Interviewer: The target is the type IV secretion system putative lipoprotein VirB7, from Gammaproteobacteria.

Target sequence: MKKYLLVLWIALLLTGCDLPFEQANQKFGRQHFISAVSAIELHKTRNGMYPSSLNELEFLGDWDQIWISSVEYKKTETGYNLYLEKSWSTTPELNFPSSFKRGLGIEKTNIQWNQN

Starting nanobody, numbered sequentially along the chain: QVQLVESGGGSVQAGGSLRLSCAASGSVSSFFALGWFRQAPGKEREGVAALLVKQEYTYYADSVKGRFTVSLDNAKNTVYLQMNSLKPEDTALYYCAAVRGRIYYFLPPGNYDYWGQGTQVTVSA

Designer: Every structure and outcome here reflects how a prediction model sees the interface, and none is a laboratory measurement.

Interviewer: What does Y57->M do in the binder's CDR2?

Designer: It scores far below the starting design. Y57 rests against the target's L54, N55 and I68, whereas the methionine mutant has no reliably predicted binding position. A flexible chain may be a poor substitute for a broad ring on that partly hydrophobic patch.

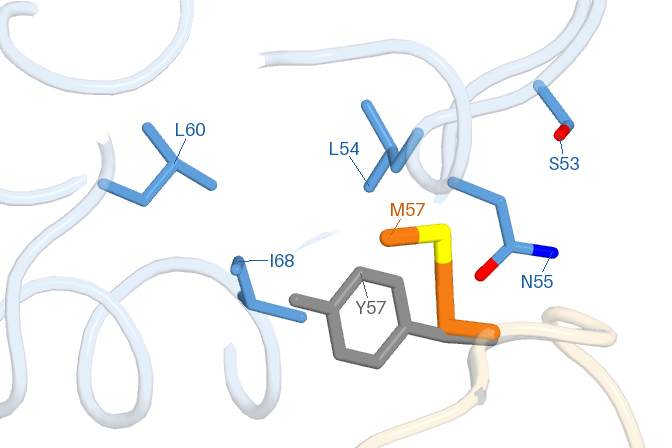
Y57->M, overlaid on the earlier pose near target L54, N55 and I68, with the old side chain gray, the new one orange and target residues blue. Dashes in these pictures mark polar contacts in a single prediction; the text counts only contacts that most of the models share.

Interviewer: How about E56->L/R102->N, in CDR2 and CDR3?

Designer: Predicted binding is weaker. In the starting design, E56 hydrogen-bonds through its backbone to target N55, and R102 only grazes target S69, E85, K86 and S87. The mutant's placement is uncertain, and I can't separate the effects of removing the two charges.

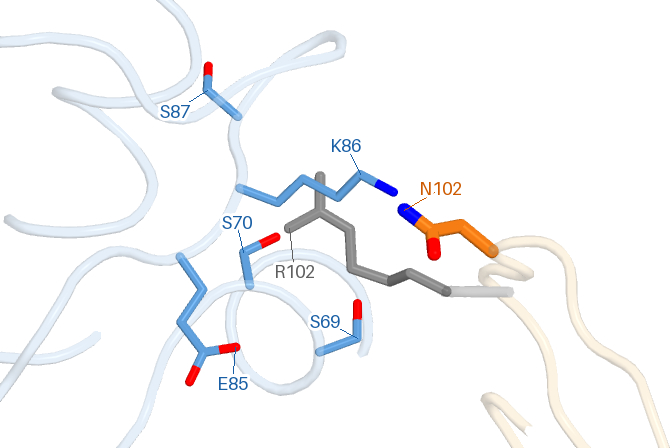
R102->N near target S69, E85, K86 and S87.

Interviewer: And Y105->D, in CDR3?

Designer: That ranks far worse. Y105 lies against Q65 and I66 on a target helix, and with aspartate no dependable complex emerges. A short, charged side chain probably covers the isoleucine poorly, and may be repelled by the target's nearby D62.

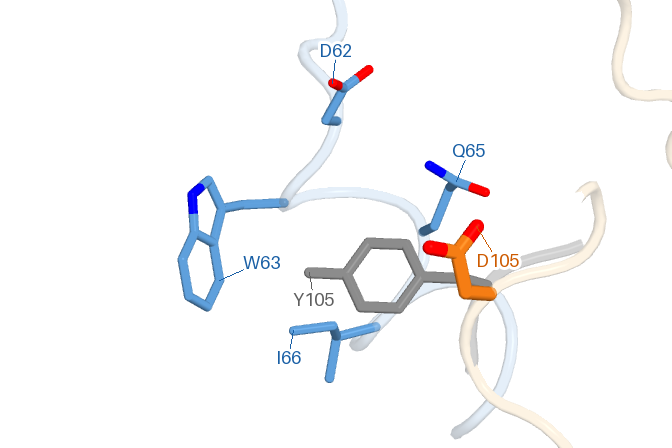
Y105->D, overlaid on the earlier pose near target D62, W63, Q65 and I66.

Interviewer: What happens with Q55->K in CDR2?

Designer: Predicted affinity is higher, making this the current lead. Lysine keeps the glutamine's hydrogen bond to the backbone of target V71, and adds packing on S69 and a salt bridge with E85. The binder's Y104 also reaches S69, while its K54 loses salt bridges to target E72 and E85. Position 55 may simply be the better place for a positive charge to meet E85.

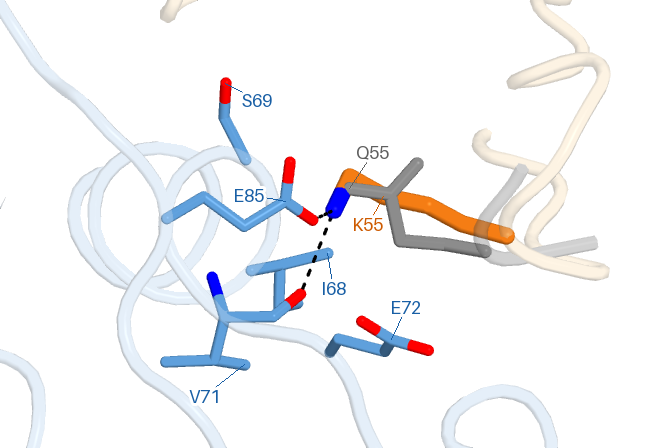
Q55->K near target S69, V71, E72 and E85.

Interviewer: What about Y57->T?

Designer: It falls far below the current lead in score, with no trustworthy docked position. Threonine offers a hydroxyl but is probably too short to span target L54, N55 and I68. Together with the methionine result, that suggests the ring matters.

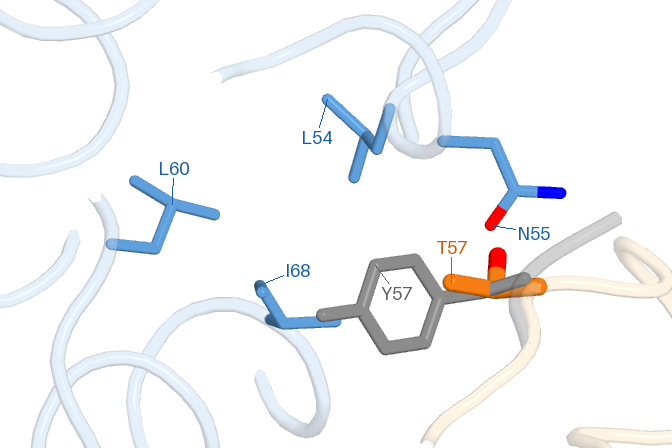
Y57->T, overlaid on the earlier pose near target L54, N55 and I68.

Interviewer: How does Y105->S/F106->H fare in CDR3?

Designer: Predicted binding is much weaker. Y105 covers target Q65 and I66, while F106 sits against Q65, I68 and S69 and hydrogen-bonds to Q65 through its backbone. The mutant can't be placed with confidence. Making both residues more polar plausibly undermines the packing on this helix, though their separate contributions are unknown.

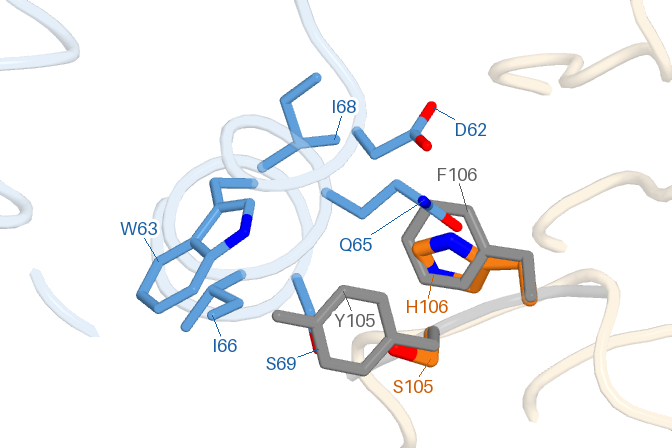
Y105->S/F106->H, overlaid on the earlier pose near target Q65, I66, I68 and S69.

Interviewer: And K55->P?

Designer: The mutant ranks far worse, and its binding position is unresolved. Proline has neither the charge to pair with target E85 nor a donor for the V71 backbone. Its rigid ring could also distort CDR2.

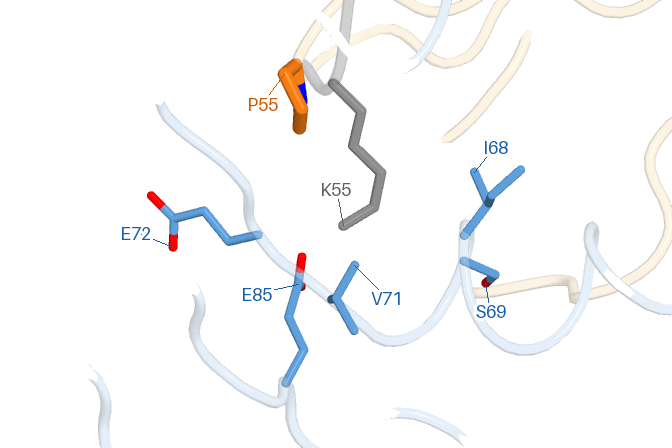
K55->P, overlaid on the earlier pose near target S69, V71 and E85.

Interviewer: What does R102->K do?

Designer: It lowers predicted affinity. In the current lead, R102 forms a salt bridge with target E85 and hydrogen-bonds to the backbones of S69 and K86. Lysine keeps the charge, but the prediction gives no firm placement. Arginine's broad, flat tip may hold several partners more easily.

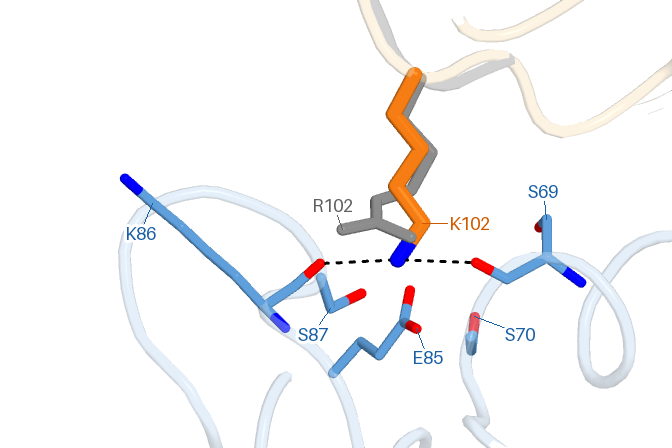
R102->K near target S69, E85 and K86.

Interviewer: What about Y105->F?

Designer: This scores above the current lead and replaces it. The ring still contacts target Q65 and I66, and now meets W63 as well. Removing the hydroxyl probably suits the hydrophobic surface formed by that tryptophan and isoleucine.

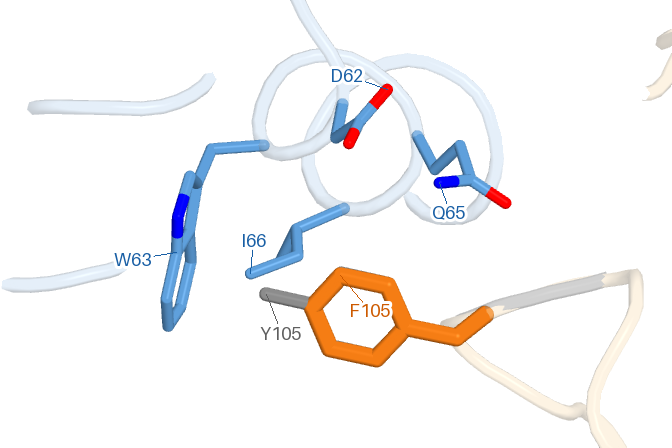
Y105->F near target W63, Q65 and I66.

Interviewer: How does R102->K/F105->S compare?

Designer: Predicted binding is weaker. Here K102 keeps the arginine's bonds to target S69, E85 and K86, and adds packing on S69, so lysine can make those contacts. S105, however, loses W63 and I66 and only brushes Q65, while the binder's F106 slips off S69. The lost packing is a plausible cause, but R102->K also scores lower alone in the previous lead, so both may contribute.

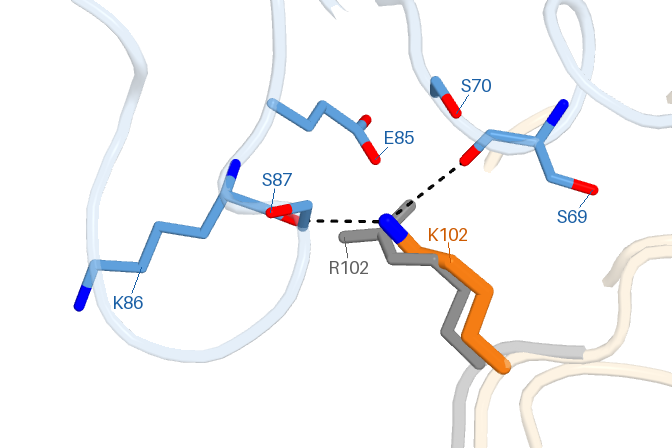
R102->K near target S69, E85, K86 and S87.

Interviewer: And going back with K55->Q?

Designer: It ranks worse. Glutamine retains the hydrogen bond to the backbone of target V71, but gives up the E85 salt bridge and the S69 packing. The binder's Y104 also leaves S69. Although K54 regains its salt bridge with target E72, that apparently doesn't compensate, so lysine stays at 55.

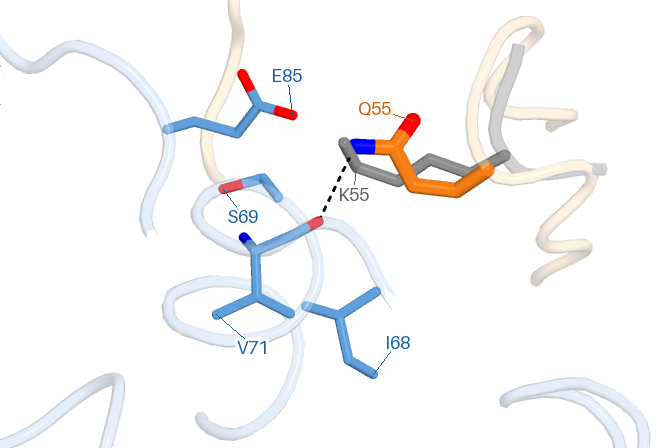
K55->Q near target S69, V71 and E85.

Interviewer: What happens with Y104->V in CDR3?

Designer: Predicted affinity drops. Tyrosine touches both I66 and S69 of the target, while valine reaches only I66. The binder's R102 also loses its salt bridge with E85, and I103 its backbone hydrogen bond to S69. I infer that the large ring helps position this stretch of the loop.

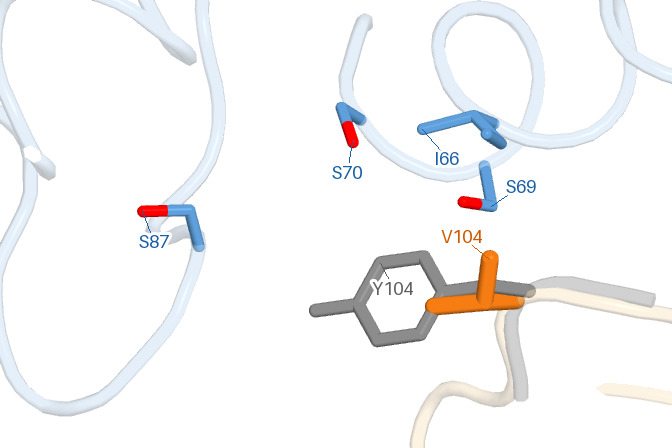
Y104->V near target I66 and S69.

Interviewer: What about P108->E, further along CDR3?

Designer: It ranks better and becomes the current lead. Neither residue makes a lasting contact with the target, and the binder's F105 actually loses its packing on Q65. The contacts don't explain this gain.

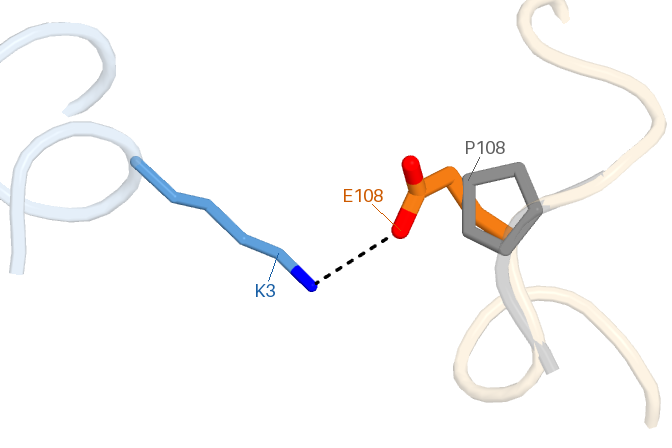
P108->E with target K3.

Interviewer: How does E56->Y/G101->E fare, in CDR2 and CDR3?

Designer: Predicted binding is stronger, so both mutations join the current lead. Y56 keeps the same backbone hydrogen bond to target N55, and position 101 has no persistent target contact before or after. The interface offers no clear reason, and neither mutation can be credited individually.

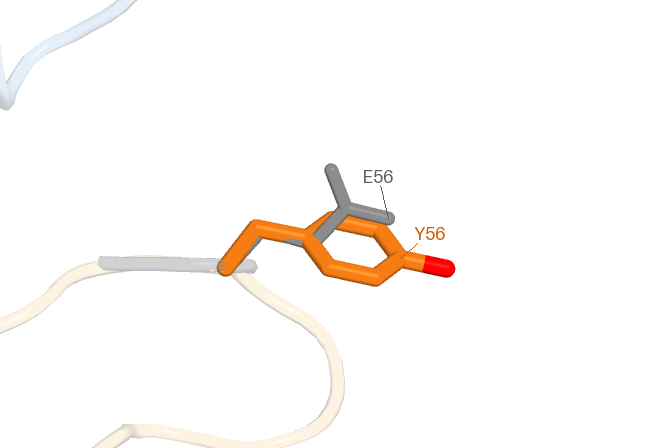
E56->Y, with no target residue close enough to be drawn.

Interviewer: And Y56->F/F105->D?

Designer: That scores far below the current lead. F56 preserves the backbone bond to target N55, but D105 abandons W63 and I66 and scarcely meets Q65. The binder's R102 picks up packing on S69 and S87, evidently too little to help. I suspect the aspartate, given the earlier Y105->D result, though this pair doesn't isolate it.

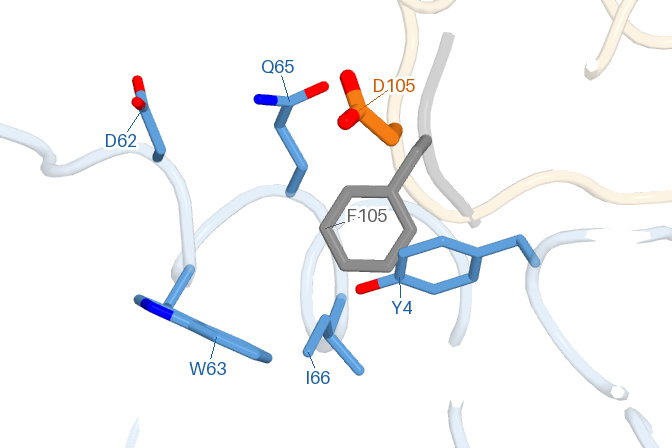
F105->D near target D62, W63, Q65 and I66.

Interviewer: What does Y104->T do?

Designer: Predicted affinity is much lower. In the current lead, Y104 packs against target I66 and S69 and hydrogen-bonds to the backbone of S87. Threonine keeps only I66. The binder's R102 gains packing on S69 but loses its hydrogen bond there and its E85 salt bridge. As with valine, a short side chain seems unable to support the neighboring contacts.

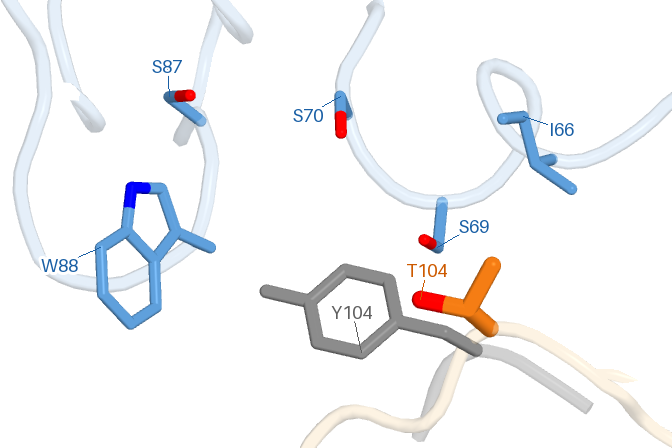
Y104->T near target I66, S69 and S87.

Interviewer: Which design comes out best overall?

Designer: The one carrying Q55->K/E56->Y/G101->E/Y105->F/P108->E. It ranks far better than the starting design, although its predicted interface is only moderately confident.

Its sequence is: QVQLVESGGGSVQAGGSLRLSCAASGSVSSFFALGWFRQAPGKEREGVAALLVKKYYTYYADSVKGRFTVSLDNAKNTVYLQMNSLKPEDTALYYCAAVRERIYFFLEPGNYDYWGQGTQVTVSA

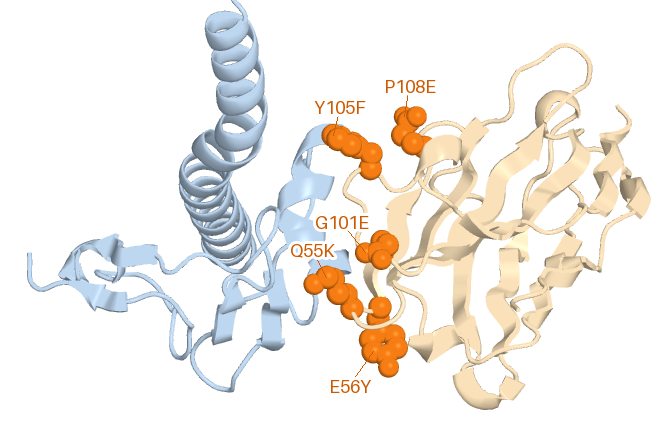
The whole final complex, with the target pale blue, the binder pale orange and the side chains that differ from the start as orange spheres.

Interviewer: So what does this target want from a binder?

Designer: The predictions favor aromatic rings along its helical surface. The binder's Y57 covers target L54, N55 and I68, Y104 spans I66 and S69 and reaches S87, and F105 meets W63 and I66, where phenylalanine is preferred to tyrosine. F106 lies on Q65, I68 and S69, though it is never changed alone.

They also favor long, positive side chains beside target E85: lysine at binder position 55 and arginine at 102, both of which hydrogen-bond to the target's backbone too. Further hydrogen bonds link the binder's Y56 and T58 to N55, Y59 to D62 and Q65, and I103 to S69, but the side-chain preferences at 58, 59 and 103 are untested.

The changes to avoid, by these predictions, are methionine or threonine at 57, short side chains at 104, aspartate and probably serine at 105, proline or glutamine at 55, and lysine at 102. The glutamates at 101 and 108 belong to the best-ranked design, but have no contact to explain their place in it.